# Side-chain edits in an antibody Fv against an XRE-family transcriptional regulator

The site on this target, a Pseudomonadota transcriptional regulator with an XRE-family helix-turn-helix domain, poses a mixed chemical problem. A loop and its flanking helices place charged, amide and aliphatic side chains close together, so a binder must cover nonpolar surface while compensating polar groups for the water they lose. All structures and binding outcomes here are computed, not measured.

Target sequence: MDLRTGFGLALRQVRTQKELTQEDFSNVSSRTYLSTLERGLKSPTIDKVDALADVLDVHPLTLLALAYSRTQGIKLTQLLANVLIEAEPFDG

Starting Fv sequence: VH: QVQLVQSGAEVKKPGASVKVSCKASGYISTYIFSNWVRQAPGQGLEWMGEILIFLGKTYYDEKFQGRVTMTRDTSISTAYMELSRLRSDDTAVYYCARPGKEDPRFPLYWGQGTTVTVSS VL: DIQMTQSPSFLSASVGDRVTITCRASQSVLNNLAWYQQKPEKAPKRLIYKASTLDSGVPSRFSGSGSGTEFTLTISSLQPEDFATYYCQQNYGDENTFGQGTKLEIK

Backbone model:
């Protein structure tokens, strides 16, 4: 699966688990654009990811990590552990 | 160099428990899973579970749920696997294994193995 | 639960032969697959990760291919030291599963 599909699935998962509808995002996205994102037909900008995450009440990195976890078939904890290993030489 | 050194061979009776240790030395991150894999005589490799050294988070194969406990002590760079209610078909070589930096998903470094014999 | 089935279970071949071992998953594991070689009385040695990436120090006669549900390990020109048992392993999501193994005999 590609990243756009993984992001769309992650977005739908978090939205539905938080019991939000697509209309609850009206201040940051049209219902049509949100539906397009959830179907994996468009890539959001960084600013759009941040705005969507704010409505979802999660950190934008949580939303992105779920997207990559689905795309790569890696459990979330393994993905985050991999990121920490890779980020180590840049920390500081 | 990265090295995994396991505790010695064990002989146990049915119904007992065994706890195998795996001490890591060398250049290795705590942001990795320590895996446990067993191999019965003449049989293939069987994944038992893993523990994220940093957080202590565990994942067990469903075959071992309820009988296996994986722990670690970061102060001595050691991971542990305990298997309870032993049966004769638990006789196997038990390996600890850890990934490398290139792909932390798949074991690269393996311990020497610990033979556990369960007999009456 | 993802099952991994290797074929063949036993393989006999001559030095210099091209050898192919197949691993099939019961559902897609994407590229979350590794190949291991194990000699008698030894721990397994990783040969390939991410389905097709060769580990450092592994001879170039080894190669891996495939994605999703079907994966292949190929030895392009079999050497005497390649006598071993070969395992695939998947790490998709929360599950880890080894194939049952392929014993390679050189004759």
């Amino acid at each position: 699966m590609d990243l756009r599909t993984g992001f769309g699935l992650a977005l739908r998962q978090v939205r539905t688990q938080k019991e939000l509808t697509q209309e609850d995002f009206s201040n940051v996205s049209s219902r049509t654009y949100l539906s397009t994102l959830e179907r994996g037909l468009k890539s959001p900008t960084i600013d759009k990811v941040d705005a969507l995450a704010d409505v979802l009440d999660v950190h934008p990195l949580t939303l992105l990590a779920l997207a990559y976890s689905r795309t790569q078939g890696i459990k979330l904890t393994q993905l985050l552990a991999n990121v920490l290993i890779e980020a180590e030489p840049f920390d500081g | 160099q990265v090295q995994l050194v396991q505790s010695g061979a064990e002989v146990k009776k049915p119904g007992a428990s065994v706890k195998v240790s795996c001490k890591a030395s060398g250049y290795i991150s705590t942001y990795i899973f320590s895996n446990w894999v067993r191999q019965a005589p003449g049989q293939g490799l069987e994944w038992m579970g893993e523990i994220l050294i940093f957080l202590g988070k565990t994942y067990y194969d469903e075959k071992f749920q309820g009988r296996v406990t994986m722990t670690r002590d970061t102060s001595i760079s050691t991971a542990y696997m305990e298997l309870s209610r032993l049966r004769s078909d638990d006789t196997a070589v038990y390996y600890c294994a850890r990934p490398g930096k290139e792909d932390p998903r798949f074991p690269l470094y393996w311990g020497q193995g610990t033979t556990v014999t369960v007999s009456s | 639960d993802i099952q991994m089935t290797q074929s063949p279970s036993f393989l006999s071949a001559s030095v210099g032969d091209r050898v192919t071992i197949t691993c099939r998953a019961s559902q897609s594991v994407l590229n979350n697959l590794a190949w291991y070689q194990q000699k008698p009385e030894k721990a397994p040695k990783r040969l390939i990760y991410k389905a097709s990436t060769l580990d450092s120090g592994v001879p170039s006669r080894f190669s891996g291919s495939g994605s999703g549900t079907e994966f292949t390990l190929t030895i392009s020109s079999l050497q005497p030291e390649d006598f071993a048992t070969y395992y695939c392993q998947q790490n998709y999501g929360d599950e880890n599963t080894f194939g049952q193994g392929t014993k390679l005999e050189i004759k």

HC and LC mark residues of the binder's heavy and light chains, and numbering runs sequentially along each chain instead of following an antibody scheme. Each candidate is made from the current lead, initially the starting Fv, and compared with it.

## LC N96W

Carrying LC N96W, the binder forms a weaker predicted interaction with the target than the current lead does. LC Asn96, in CDR-L3, only grazes target Lys75, and the tryptophan variant cannot be placed reliably. The large indole may not fit beside the lysine.

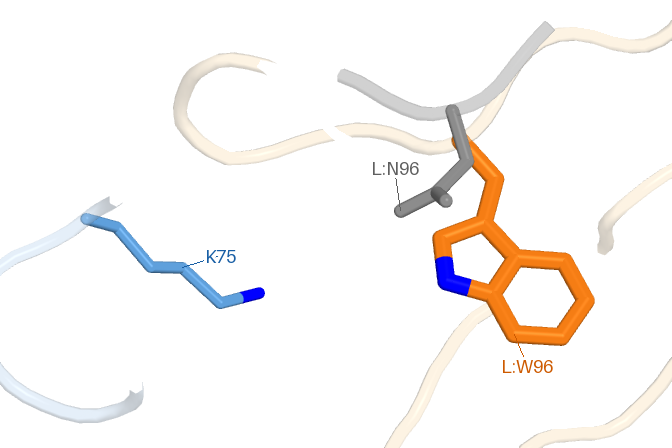
LC N96W is shown with the old side chain in gray, the new one in orange and target Lys75 in blue. Here and below, any dashes link polar atoms that lie close in one sampled model; the text follows the consensus of the predictions, so the two can differ.

## LC Y92R

With LC Y92R, the Fv is expected to bind about as well as the current lead. Tyrosine and arginine at this CDR-L3 position both rest against target Gly73, suggesting that the contact does not need an aromatic ring. The tyrosine stays.

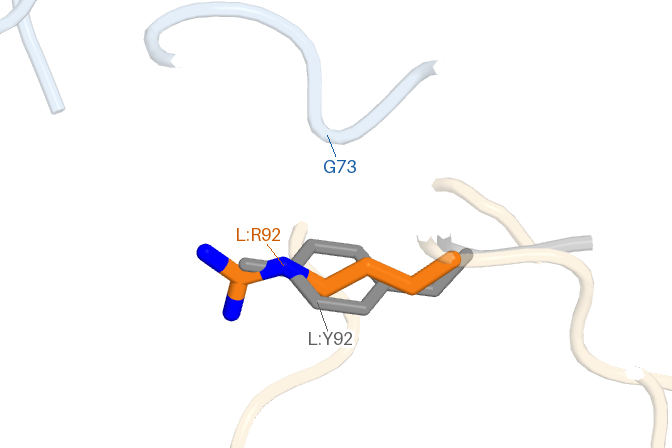
LC Y92R is shown beside target Gly73.

## HC T30K

Predicted binding improves after HC T30K. Neither threonine nor lysine at this CDR-H1 position makes a lasting contact with the target. Nearby, however, HC Ser29 gains a hydrogen bond to target Glu88, and HC Tyr31 begins to pack against the same glutamate. The lysine may act indirectly, by shifting the loop or adding positive charge near an acidic residue. This candidate becomes the current lead.

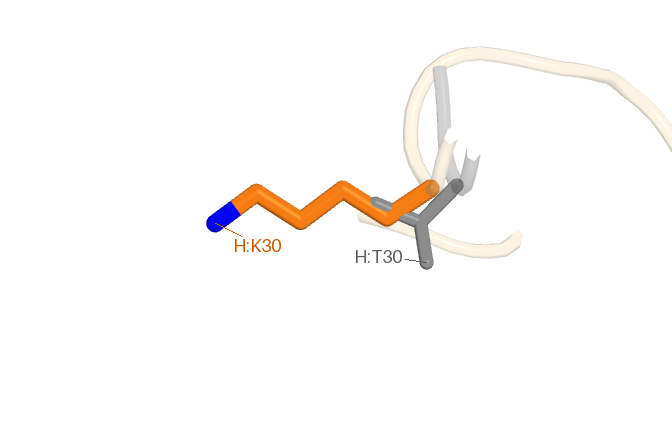
HC T30K is shown with no target residue near enough to draw.

## LC L30V

The computed effect of LC L30V is unfavorable for binding. LC Leu30, in CDR-L1, lies against target Gln72, whereas valine only brushes target Thr71 and Gln72. Valine is also hydrophobic but is a carbon shorter, so the loss plausibly reflects reduced reach.

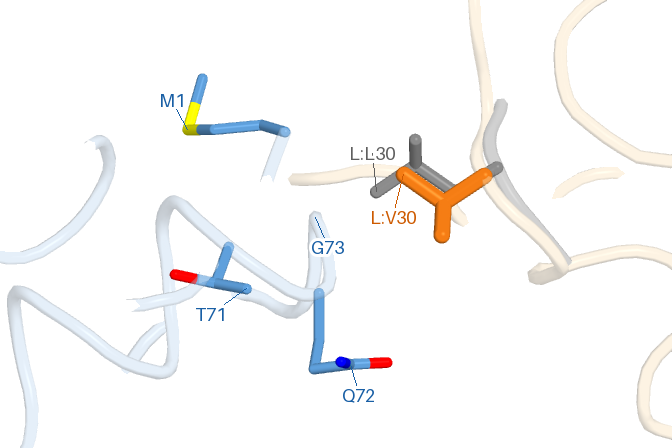
LC L30V is shown with target Met1, Thr71, Gln72 and Gly73.

## LC L30N

LC L30N gives a modelled interaction weaker than that of the current lead. The leucine's contact with target Gln72 gives way to an uncertain binding geometry. Asparagine branches as leucine does but ends in a polar amide, which suggests that similar shape is not enough.

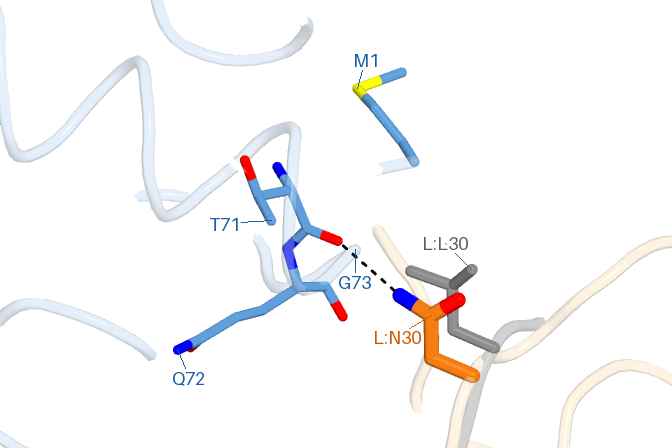
LC L30N appears alongside target Met1, Thr71, Gln72 and Gly73.

## LC D94W

Carrying LC D94W, the Fv is predicted to be a far weaker binder than the current lead. LC Asp94, in CDR-L3, makes only marginal contact with target Lys75, and no dependable arrangement emerges for tryptophan. So light a contact does not explain the size of the loss. Removing negative charge near the lysine and crowding the loop are both possible causes.

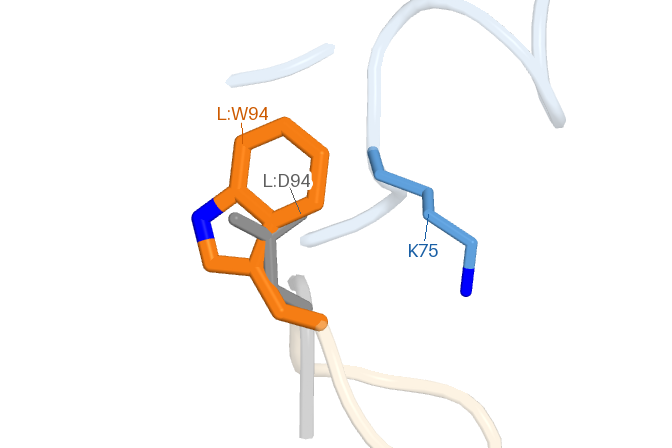
LC D94W is shown with target Lys75.

## LC Y92K

Computed binding is essentially unchanged after LC Y92K. Lysine lies against target Gly73, as tyrosine and arginine do. Glycine leaves its backbone accessible, and either a ring or a long methylene chain appears able to cover it. The edit is not carried forward.

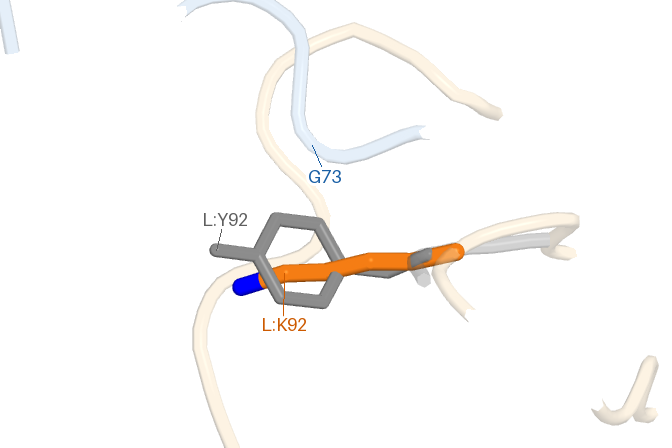
LC Y92K appears next to target Gly73.

## HC E50Y

The predicted effect of HC E50Y on binding is strongly unfavorable. HC Glu50, in CDR-H2, forms a salt bridge with target Lys75, while the tyrosine variant has no well-defined placement. A neutral, bulkier phenol cannot reproduce the ion pair, which probably leaves the lysine's charge poorly compensated.

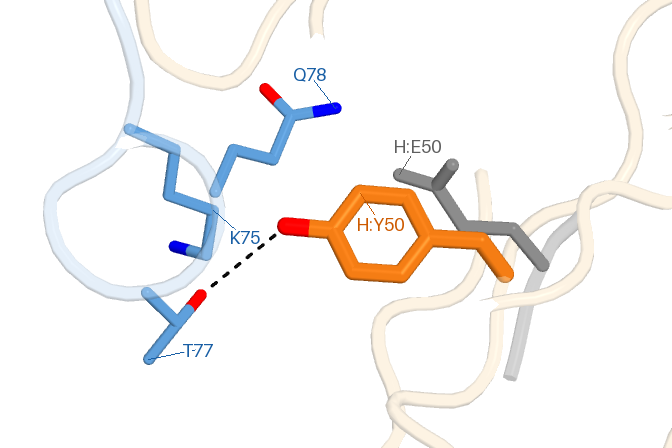
HC E50Y is shown with target Lys75, Thr77 and Gln78.

## HC Y31K

With HC Y31K, the modelled interaction is far weaker than that of the current lead. HC Tyr31, in CDR-H1, covers Leu84, Ile85 and Glu88 on a target helix, and the lysine variant yields no trustworthy geometry. Lysine could in principle pair with the glutamate, but its flexible, charged side chain seems a poor substitute for a ring over the aliphatic residues.

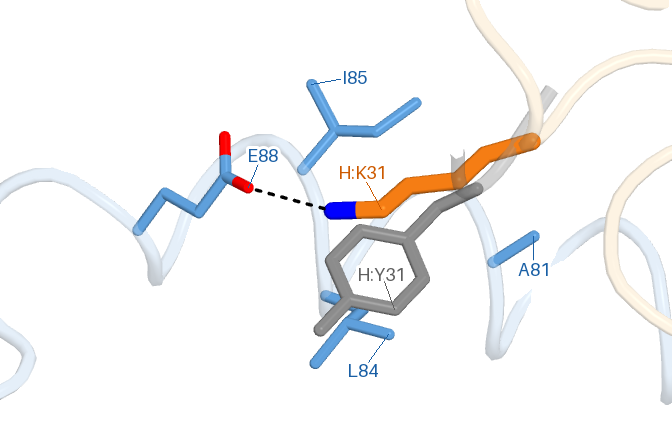
HC Y31K is shown with target Ala81, Leu84, Ile85 and Glu88.

## HC Y31S

The HC Y31S candidate is expected to bind far more weakly than the current lead. Serine is too small to span target Leu84, Ile85 and Glu88 as tyrosine does, and its own contacts remain unresolved. Since serine still offers a hydroxyl, this result and the lysine result both point to the ring's broad surface as the likely contribution.

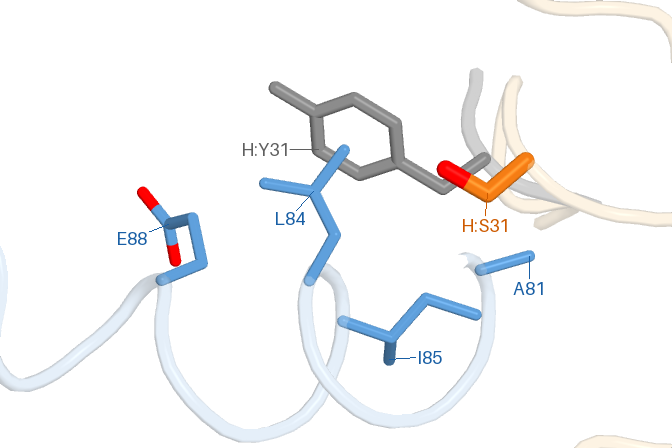
HC Y31S appears alongside target Ala81, Leu84, Ile85 and Glu88.

## HC E50L

Predicted binding falls sharply after HC E50L. The salt bridge to target Lys75 is no longer possible, and the complex cannot be modelled with confidence. Leucine is much nearer to glutamate in size than tyrosine is, so the missing carboxylate is the simplest explanation for both losses.

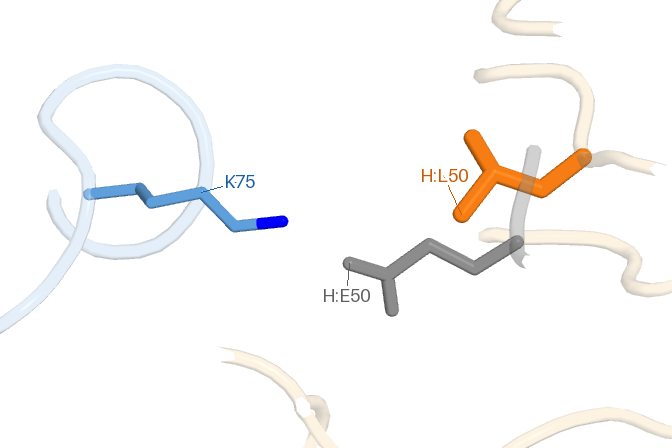
HC E50L is shown with target Lys75.

## LC L30T

LC L30T is computed to be unfavorable for binding. Threonine only skims target Gln72, against which leucine packs. Valine, asparagine and threonine all fall short here, consistent with a need for both length and nonpolar character, and LC Leu30 stays.

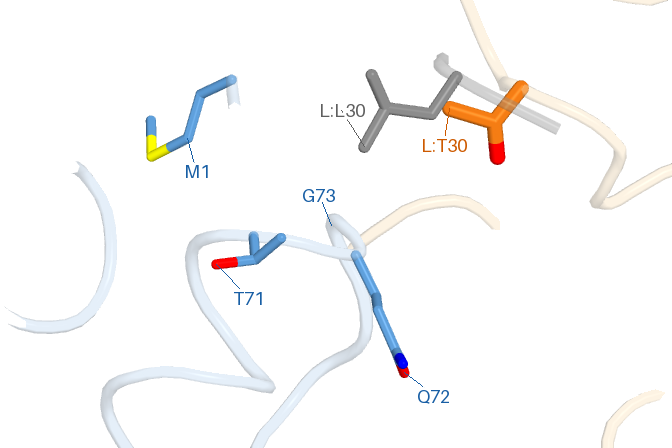
LC L30T is drawn with target Met1, Thr71, Gln72 and Gly73.

## HC I32M

Carrying HC I32M, the binder forms a stronger predicted interaction than the current lead does. Both isoleucine and methionine at this CDR-H1 position pack against target Ile85, and elsewhere LC Asp94 now settles against target Lys75. The unbranched, more flexible methionine may preserve the hydrophobic contact while letting the Fv seat more closely. This candidate, which retains HC T30K, becomes the current lead.

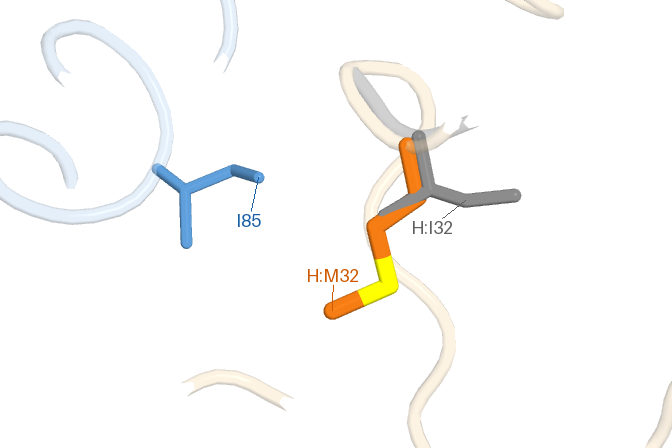
HC I32M is shown beside target Ile85.

## HC P104D

With HC P104D, the Fv is expected to be a far weaker binder than the current lead. HC Pro104, in CDR-H3, hydrogen-bonds through its backbone to target Gln78 and rests against target Asn82 and Ile85. The aspartate variant has no reliable bound structure. It probably loosens the loop that proline constrains, and it would also bring a charge close to nonpolar surface.

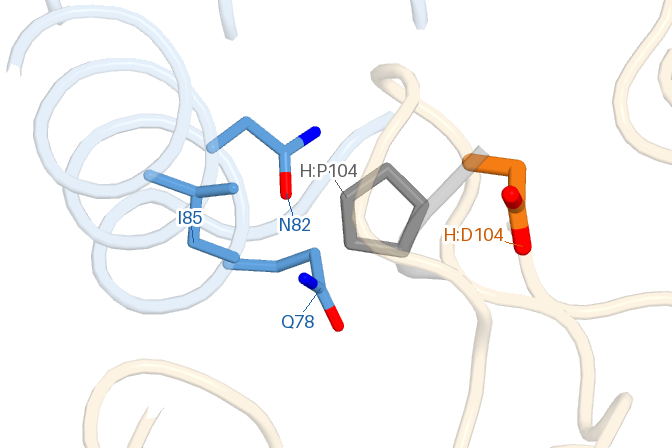
HC P104D is laid onto the earlier design's pose, with target Gln78, Asn82 and Ile85.

## HC R105Q

Modelled binding improves after HC R105Q. HC Arg105, in CDR-H3, packs against target Ile74 and Gln78, whereas glutamine keeps only the Gln78 contact. The contacts therefore do not explain the gain. One possibility is that a neutral amide is easier to bury than a positive charge near target Lys75. The edit joins the current lead.

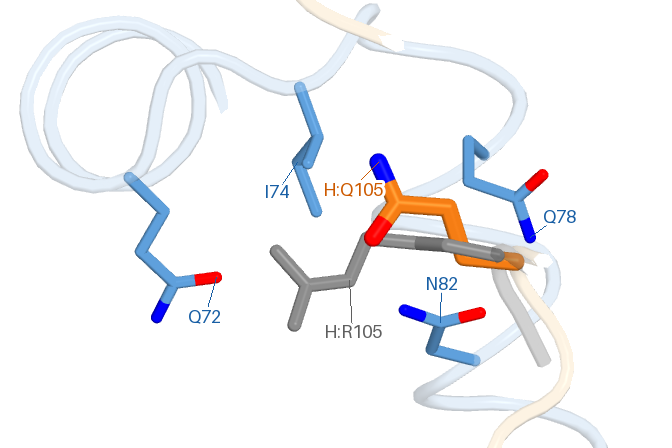
HC R105Q is shown with target Gln72, Ile74, Gln78 and Asn82.

## HC T30K, I32M and R105Q together

The best design overall carries HC T30K, I32M and R105Q with an unchanged light chain. Its predicted binding is far better than that of the starting Fv, although confidence in the modelled interface is moderate.

Final Fv sequence: VH: QVQLVQSGAEVKKPGASVKVSCKASGYISKYMFSNWVRQAPGQGLEWMGEILIFLGKTYYDEKFQGRVTMTRDTSISTAYMELSRLRSDDTAVYYCARPGKEDPQFPLYWGQGTTVTVSS VL: DIQMTQSPSFLSASVGDRVTITCRASQSVLNNLAWYQQKPEKAPKRLIYKASTLDSGVPSRFSGSGSGTEFTLTISSLQPEDFATYYCQQNYGDENTFGQGTKLEIK

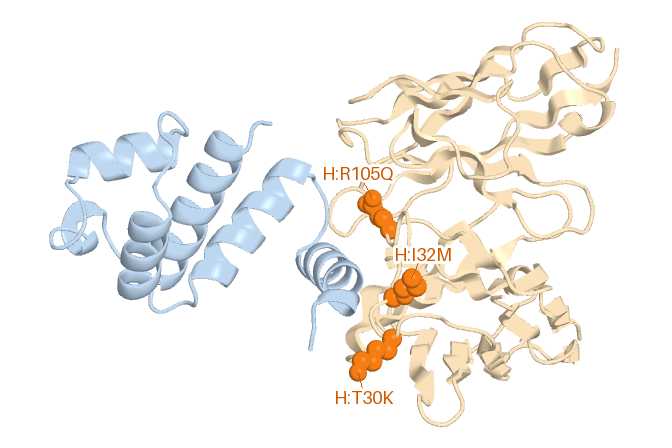
The final complex is shown with the target in pale blue, the binder in pale orange and the side chains that differ from the start as orange spheres.

## What the predictions favor

Around target Lys75, the predictions favor a carboxylate at HC position 50, with LC Asp94 and Asn96 left in place. HC Phe33 and Tyr59 also lie against this lysine, and HC Tyr59 hydrogen-bonds to target Thr77, though neither aromatic residue is varied here.

Along the target helix bearing Leu84 and Ile85, they favor nonpolar coverage from the ring of HC Tyr31, the flexible HC Met32 and the rigid HC Pro104. Neutral HC Gln105 is preferred to arginine beside target Gln78. HC Tyr27 and Ser29 hydrogen-bond to target Glu88 in the final model, and the nearby HC Lys30 appears to help indirectly.

At target Gln72 and Gly73, they favor the hydrophobic reach of LC Leu30, while LC Asn32 and Gly93 hydrogen-bond to the target backbone. LC position 92 accepts tyrosine, arginine or lysine about equally.

The predictions argue against neutral replacements for HC Glu50, small or charged replacements for HC Tyr31, aspartate at HC position 104, shorter or polar side chains at LC position 30, and tryptophan at LC position 94 or 96.